# Tuning a nanobody against an actinomycete thioesterase

An arginine stands on a strand of this Actinomycetes thioesterase, offering a positive charge and a long hydrocarbon stem just before a turn that carries two threonines. This patch was the target of a 112-residue nanobody. All structures and outcomes here are model predictions, and none was checked by experiment.

Target sequence: MTHRDAFNAALAHLVPQAHRMGVRAVELEPGRIACRVPLDGNGNHIGTMYAGVLFTVAEVLGGGICLPSFDLTRYYPVVRSVRIDFTKPARTDVVAEAALDGIEAIRTEVQAHGRADFTLNATLRDTTGIVVASTEGAYQLRAR

Starting nanobody: EVQLVESGGGLVQAGGSLRLSCVASGITSSIASMAWYRQPPGNERDWVATILARLTFYADSVKGRFTVSRDNAKNTLYLQMNSLEPEDTATYYCWDIQKDIWGQGTLVTVSS

This is the structural model for those sequences.
């Protein structure tokens, strides 16, 4: 079972509203995550994606990116803040992706001090590749 | 310092096939998130196909006829174009979505 498949299997239990929206990881590797969310069922009154759905697909990236890189039986991620900027209407399915550098430094810090801060910035694109939103997320990995 | 060079365009009869290539040179960007656009004569650039996070997307007008793919070892994005129609006549551009870099274009002419 890949990390992507494990995340998707767990999502219904861990974040049922994201699962109901149709949020699914499509790529999940050490330091890299992408999730897709469909427009169908998630539109607003003018046929663009509801802003809360855009926030959701971006926000779940922070927990998901930890799965392939950290021992989540010993550590857990928390979100501290997420800023989202909406730059263009989303009129298709949306793919949100983020990368995380410095995984070993984060691992060393959480092992040494019980906590490690990290930043995750996401870009949300429609199916034509156009950026529709972006996020700046502050997260912390904590020892259990 | 990253450059994209398209090739494979040319003159082809309707019903024919072409394969376009877009070679990325220079340091960096994975070709994991790339797109093909085309500009018909006298018209605006139209979206054709996208690879985004391992997913592929196609404009309705090309769905079933065109296939986008990549070879990461060669830093090359491909567009396989089958069952070509005169309406496919355009200059085709590849786009590195993350770097926001475009190639110079390759002309495809489909004769009836």
């Amino acid at each position: 079972m890949t990390h992507r498949d494990a995340f998707n299997a767990a999502l219904a239990h861990l974040v049922p509203q994201a699962h109901r929206m149709g949020v699914r990881a499509v790529e999940l590797e050490p330091g890299r995550i992408a999730c897709r969310v469909p427009l169908d069922g998630n539109g607003n009154h003018i046929g663009t994606m509801y802003a809360g759905v855009l926030f959701t697909v971006a926000e779940v990236l922070g927990g998901g990116i930890c799965l392939p890189s950290f021992d989540l039986t010993r550590y857990y991620p928390v979100v501290r803040s997420v800023r989202i900027d909406f730059t263009k209407p989303a009129r298709t399915d949306v793919v949100a992706e983020a990368a995380l550098d410095g995984i070993e430094a984060i691992r060393t810090e959480v092992q040494a001090h019980g906590r490690a801060d990290f930043t995750l910035n996401a870009t949300l694109r429609d199916t034509t590749g156009i950026v529709v939103a972006s996020t700046e997320g502050a997260y912390q990995l904590r020892a259990r | 310092e990253v450059q994209l060079v398209e090739s494979g365009g040319g003159l082809v009869q309707a019903g024919g096939s072409l394969r376009l290539s877009c070679v990325a040179s220079g340091i960096t960007s994975s070709i994991a998130s790339m797109a093909w656009y085309r500009q018909p004569p006298g018209n605006e650039r139209d979206w054709v196909a996208t690879i985004l996070a391992r997913l592929t997307f196609y404009a309705d007008s090309v769905k079933g006829r065109f296939t986008v793919s990549r070879d990461n070892a060669k830093n090359t994005l491909y567009l396989q174009m089958n069952s070509l129609e005169p309406e496919d006549t355009a200059t085709y551009y590849c786009w590195d979505i993350q770097k926001d870099i475009w190639g110079q274009g390759t002309l495809v002419t489909v004769s009836s």

Residues are numbered sequentially along each chain, without an antibody numbering scheme.

In the starting model, the nanobody's Tyr37 and Thr50 hydrogen-bonded to the backbone of target Thr128 and Thr127, respectively, and its Trp47 rested on Thr128. CDR2 covered the neighboring strands, while CDR3 lay over target Arg125, Gly129 and Ile130. Each design was built on the current lead, the best so far, and compared with it.

## 1. L52M

Replacing Leu52 in CDR2 with methionine was predicted to improve binding. Both side chains packed against target Val95 and Arg125, so the contacts alone do not explain the gain, although flexible, unbranched methionine may have fitted that surface more comfortably. Met52 was carried forward.

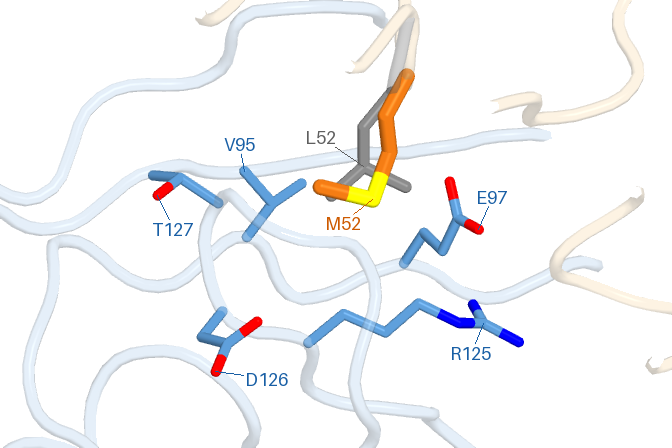
L52M beside target Val95, Arg125 and Thr127, with the old side chain in gray, the new one in orange and target residues in blue. These views use one predicted model apiece and draw its polar contacts as dashes; the text goes by what most predictions agree on, which may be fewer bonds.

## 2. A35Q

With A35Q in CDR1, predicted affinity fell sharply. Ala35 had only grazed target Thr128, and the glutamine variant could not be placed on the target with confidence. The longer side chain may have lacked room, but that is a guess without a reliable structure. Alanine stayed.

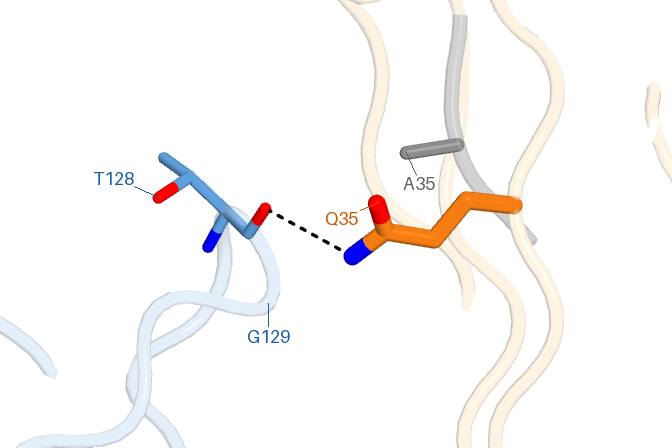
A35Q with target Thr128 and Gly129.

## 3. I97L

The CDR3 mutation I97L was computed to be favorable. Leucine preserved isoleucine's packing on target Arg125 and Gly129 and added a hydrogen bond from its backbone to Arg125. Moving the side-chain branch one carbon outward perhaps let the main chain settle into bonding position. This design became the current lead.

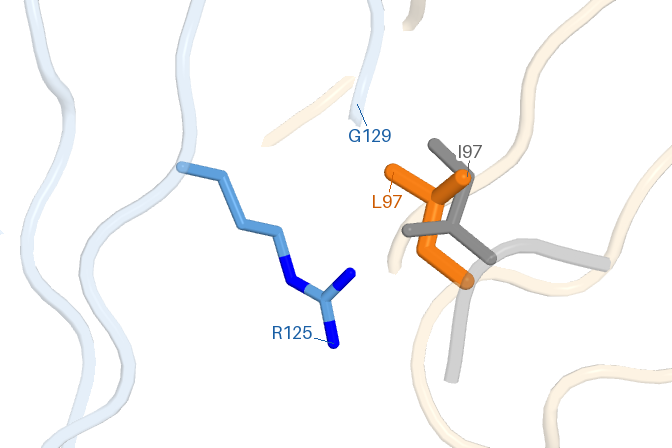
I97L beside target Arg125 and Gly129.

## 4. R54N

R54N in CDR2 left predicted affinity about the same. Arg54 had packed on target Glu27 and formed a salt bridge with Glu29, but it also lay near the positively charged Arg4. Asparagine exchanged this mixture of attraction and repulsion for a hydrogen bond to the backbone of target Val26, apparently an even trade. Arginine was retained.

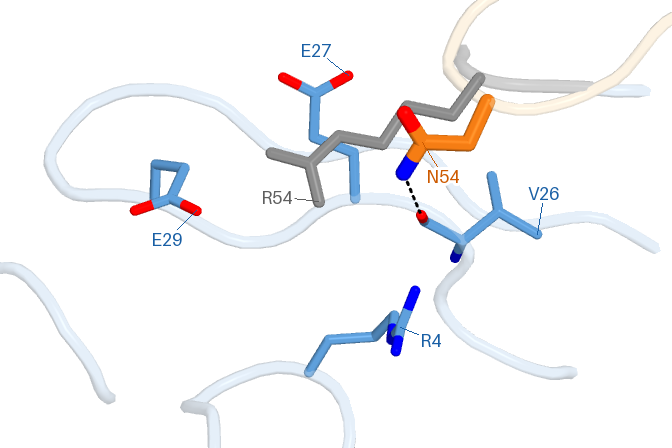
R54N among target Arg4, Val26, Glu27 and Glu29.

## 5. Q98D

Q98D in CDR3 was predicted to boost binding. Glutamine had merely brushed target Arg32, Glu97 and Arg125, whereas aspartate formed a salt bridge with Arg125. That attraction seems to have outweighed the cost of bringing a negative charge near target Glu97. Asp98 joined the current lead.

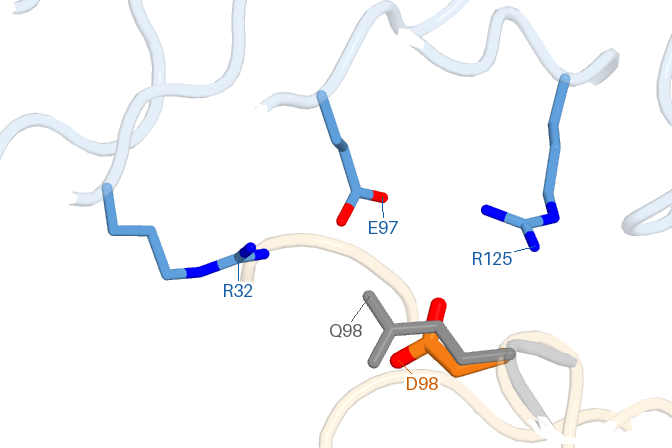
Q98D with target Arg32, Glu97 and Arg125.

## 6. R54N

Tried with Asp98 in place, R54N was again computed to be roughly neutral. In this model, Arg54 had packed against target Glu27 and formed its salt bridge there, while asparagine once more bonded to the Val26 backbone. The changing partners suggest that arginine had no single fixed role. The current lead stood.

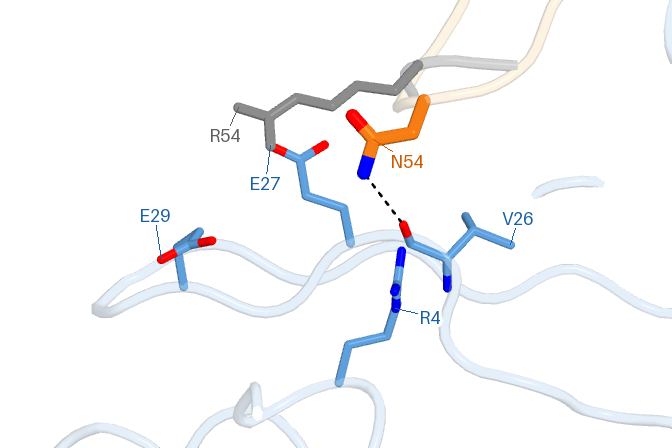
R54N near target Arg4, Val26, Glu27 and Glu29.

## 7. F57S, W95Q and D98K

Together, F57S in CDR2 and W95Q and D98K in CDR3 were predicted to impair binding severely. Phe57 had covered target Arg36, Val95 and Thr127, but serine only skimmed Thr127. Gln95 lost tryptophan's packing on target Gly129 and Ile130, and Lys98 gave up the salt bridge to Arg125.

Elsewhere, the nanobody's Ser33 gained a hydrogen bond to target Glu97, while its Arg54 lost the Glu27 salt bridge and sat near target Arg4. Removing two aromatic rings and reversing a charge could each have hurt, and this design cannot separate them. All three mutations were discarded.

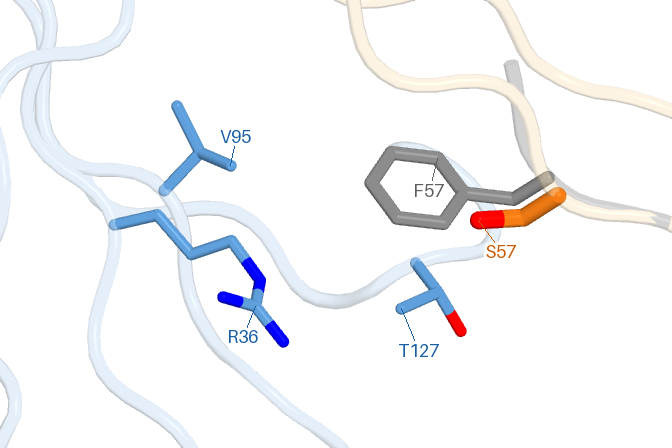
F57S with target Arg36, Val95 and Thr127.

## 8. F57M

The predicted effect of F57M was negative. Methionine still packed on target Thr127 but lost phenylalanine's contacts with Arg36 and Val95. Being hydrophobic was apparently not enough here: a broad, flat ring can span several neighbors that a thin chain cannot. Phe57 was kept.

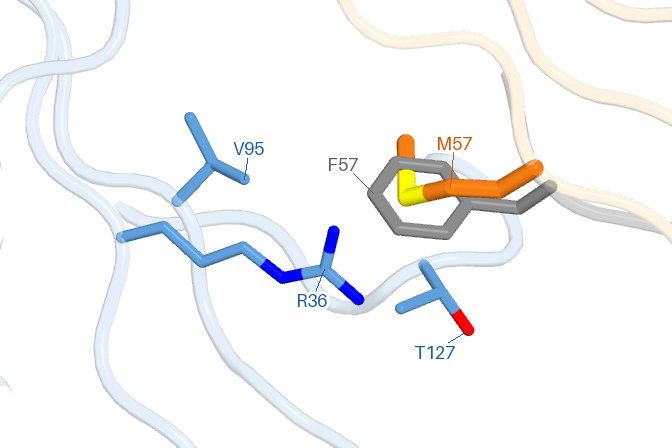
F57M beside target Arg36, Val95 and Thr127.

## 9. S33N, A53V and K99R

Predicted affinity rose when S33N in CDR1, A53V in CDR2 and K99R in CDR3 were combined. Ser33 had scarcely reached target Glu97, whereas asparagine hydrogen-bonded to it. Valine turned the glancing contacts of Ala53 into packing against target Val26, Glu27 and Ala34. Neither lysine nor arginine at position 99 touched the target consistently.

Meanwhile, the nanobody's Arg54 lost its Glu27 salt bridge and lay near target Arg4. The new packing and hydrogen bond are plausible sources of the gain, but no single mutation can be credited. All three were carried forward.

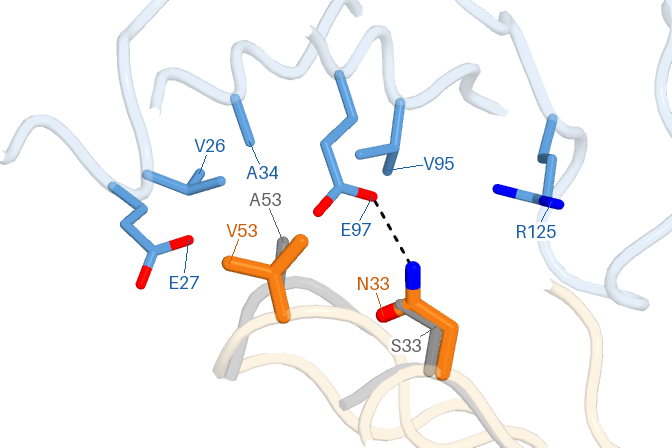
A53V and S33N with target Val26, Glu27, Ala34, Val95, Glu97 and Arg125.

## 10. R54F

R54F was computed to be strongly unfavorable. Phenylalanine removed the like-charge pairing with target Arg4 and packed on Glu27, so the contacts do not account for the loss. Since asparagine had been tolerated, a large nonpolar ring may simply suit these charged surroundings poorly. Arg54 remained.

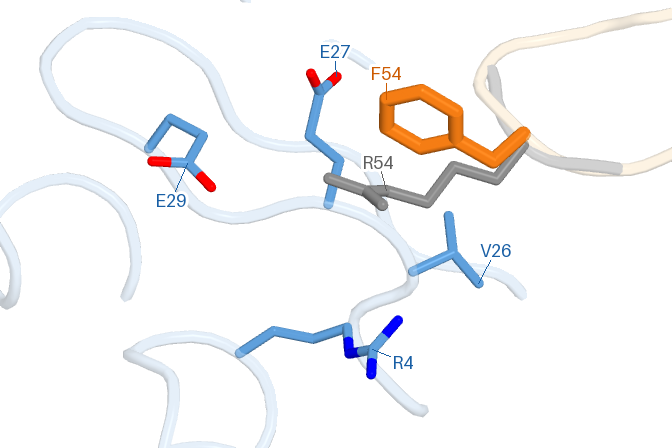
R54F among target Arg4, Val26, Glu27 and Glu29.

## 11. W95T

W95T was predicted to diminish binding greatly. Tryptophan had lain against target Gly129 and Ile130, while threonine made no lasting contact. Glycine has no side chain and leaves its backbone open to a flat ring, a surface that threonine was probably too short to cover. The mutation was dropped.

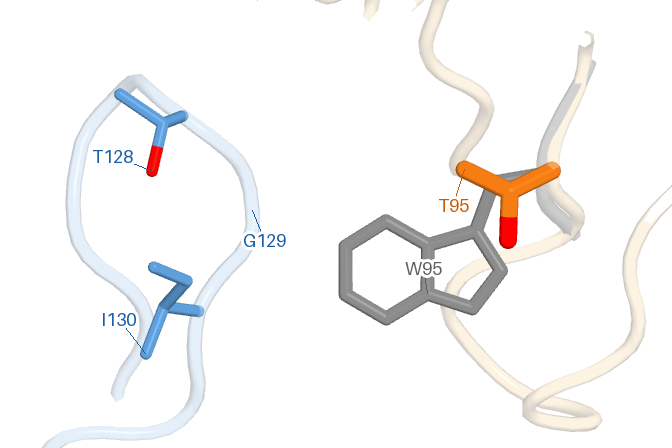
W95T with target Thr128, Gly129 and Ile130.

## 12. A35T

For A35T, the predicted effect was negative. Threonine, like alanine, made only marginal contact with target Thr128, leaving no visible cause for the decline. Taken with the larger predicted loss for glutamine, the result suggests that this position has little spare room. Alanine was kept.

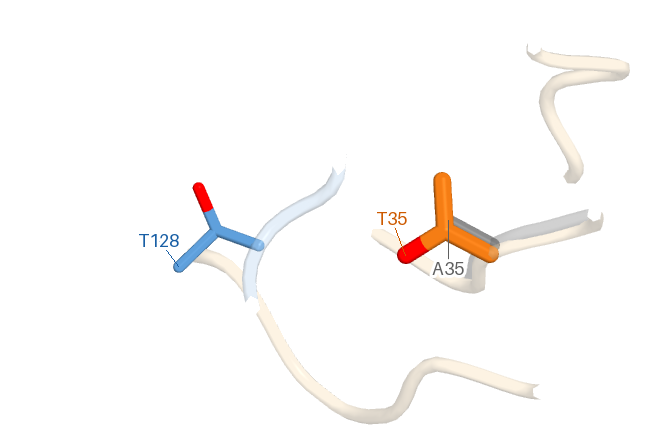
A35T beside target Thr128.

## 13. I31L, R54D and L97I

Combining I31L in CDR1 with R54D and the reversion L97I made predicted affinity fall steeply. Position 31 had no stable target contact before or after. Asp54 removed the repulsion from target Arg4 but found no steady partner. Ile97 still packed on target Arg125 and Gly129, yet lacked leucine's backbone hydrogen bond. That missing bond may have contributed, though the loss belongs to the set as a whole. None was adopted.

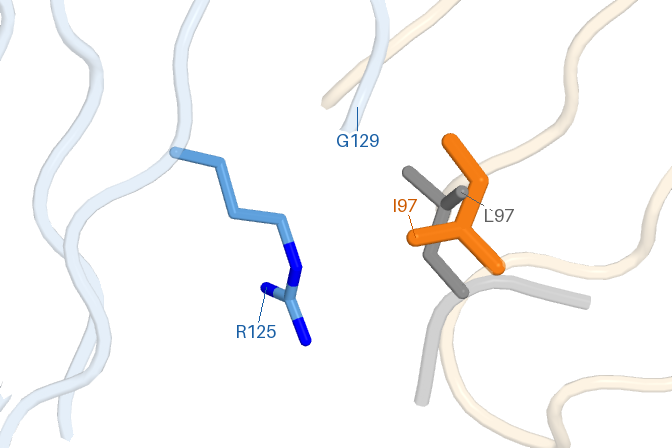
L97I with target Arg125 and Gly129.

## 14. N33D

N33D made little difference to predicted binding. Asparagine's hydrogen bond to target Glu97 gave way to a pairing of two negative charges, while the nanobody's Asp98 no longer lay close to Glu97. One repulsion may have replaced another, and the hydrogen bond seems to have been dispensable. The current lead kept Asn33.

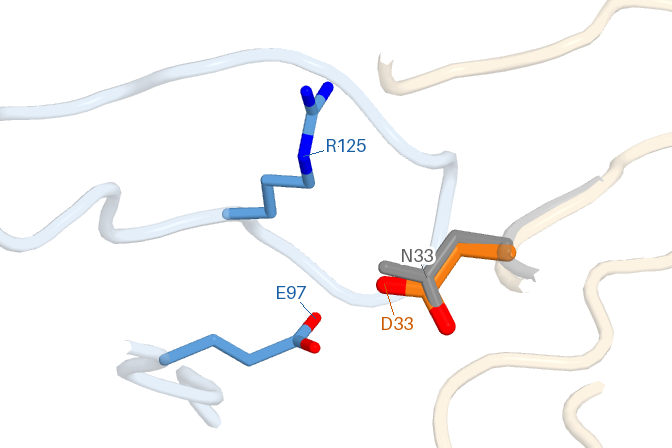
N33D near target Glu97 and Arg125.

## 15. W95P

The computed effect of W95P was heavily unfavorable. Proline lost the packing on target Gly129 and Ile130, and the changes spread. The nanobody's Leu97 lost both its hydrogen bond and its packing with target Arg125, and its Val53 parted from target Val26, although Asn33 gained packing on Arg125. Besides removing the aromatic surface, proline's constrained backbone may have reshaped CDR3. Trp95 stayed.

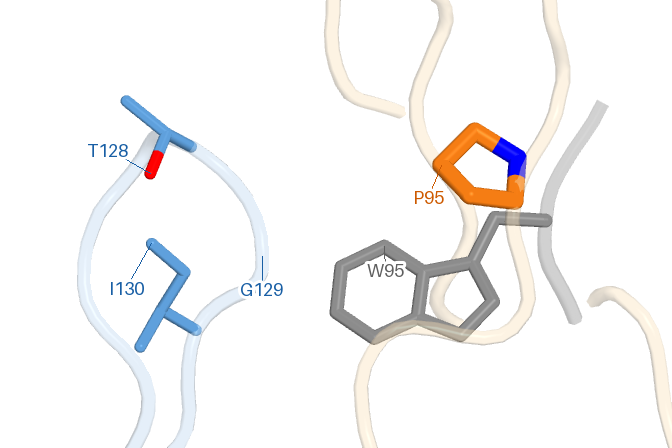
W95P with target Thr128, Gly129 and Ile130.

## 16. L97I

On its own, L97I was predicted to impair binding. Packing on target Arg125 and Gly129 persisted, but the backbone hydrogen bond to Arg125 disappeared, mirroring design 3. The decline was smaller than in design 13, which suggests that I31L, R54D or both had added to that loss. Leucine was retained.

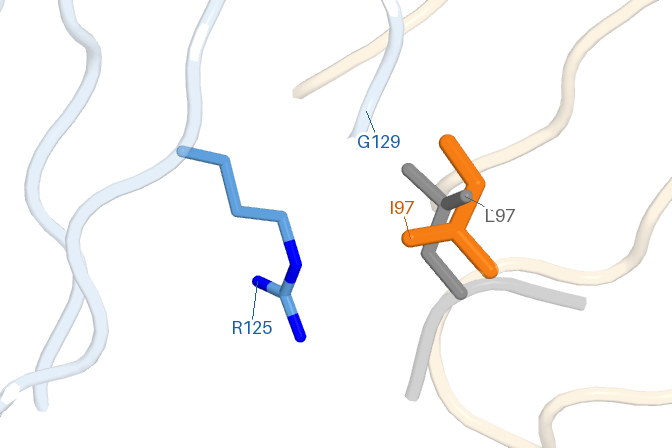
L97I beside target Arg125 and Gly129.

## 17. R54M

Predicted affinity fell with R54M. Methionine removed the positive charge near target Arg4 but made only faint contact with Arg4 and Val26. The nanobody's Asp98 also ceased to lie near target Glu97. Easing these repulsions did not help, so the contacts leave the result unexplained, though it fits a preference for polarity at position 54. Arginine stayed.

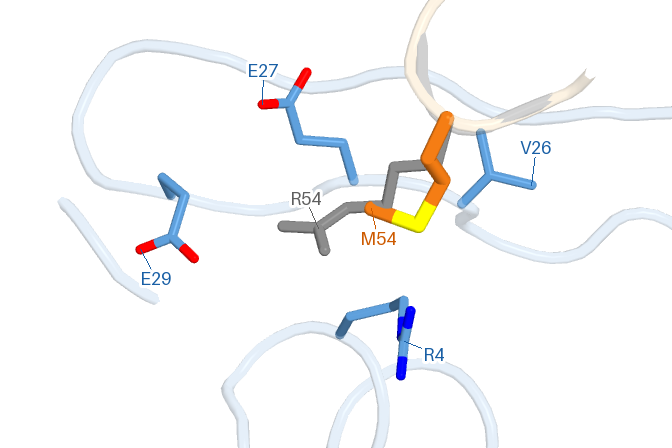
R54M among target Arg4, Val26, Glu27 and Glu29.

## The resulting nanobody

The best design overall was design 9, carrying S33N, L52M, A53V, I97L, Q98D and K99R. Its interface was modelled with confidence, and it was predicted to bind far better than the starting nanobody.

Final sequence: EVQLVESGGGLVQAGGSLRLSCVASGITSSIANMAWYRQPPGNERDWVATIMVRLTFYADSVKGRFTVSRDNAKNTLYLQMNSLEPEDTATYYCWDLDRDIWGQGTLVTVSS

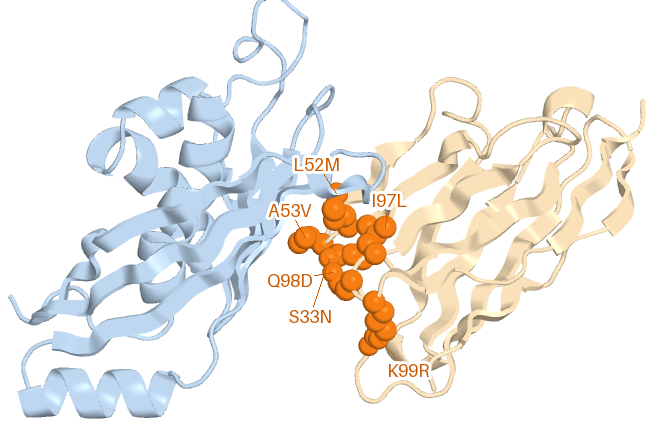
The final complex, with the target in pale blue, the nanobody in pale orange and side chains that differ from the start as orange spheres.

## What this target wants

The predictions favor surrounding target Arg125 with the nanobody's Met52 for packing, Leu97 for packing and a backbone hydrogen bond, and Asp98 for a salt bridge. They also favor two aromatic residues: Trp95 over target Gly129 and Ile130, and Phe57 against target Arg36 and Thr127.

The nanobody's Tyr37, Trp47 and Thr50 held the threonine turn, and its Leu55 packed on target Val26 and Arg36, but these were never varied. Val53 supplied compact hydrophobic packing, though its benefit was not isolated. Position 33 accepted asparagine or aspartate, and position 54 arginine or asparagine.

The predictions argue against enlarging Ala35, putting isoleucine at 97, replacing either Phe57 or Trp95 with a nonaromatic residue, or placing a hydrophobic side chain at 54.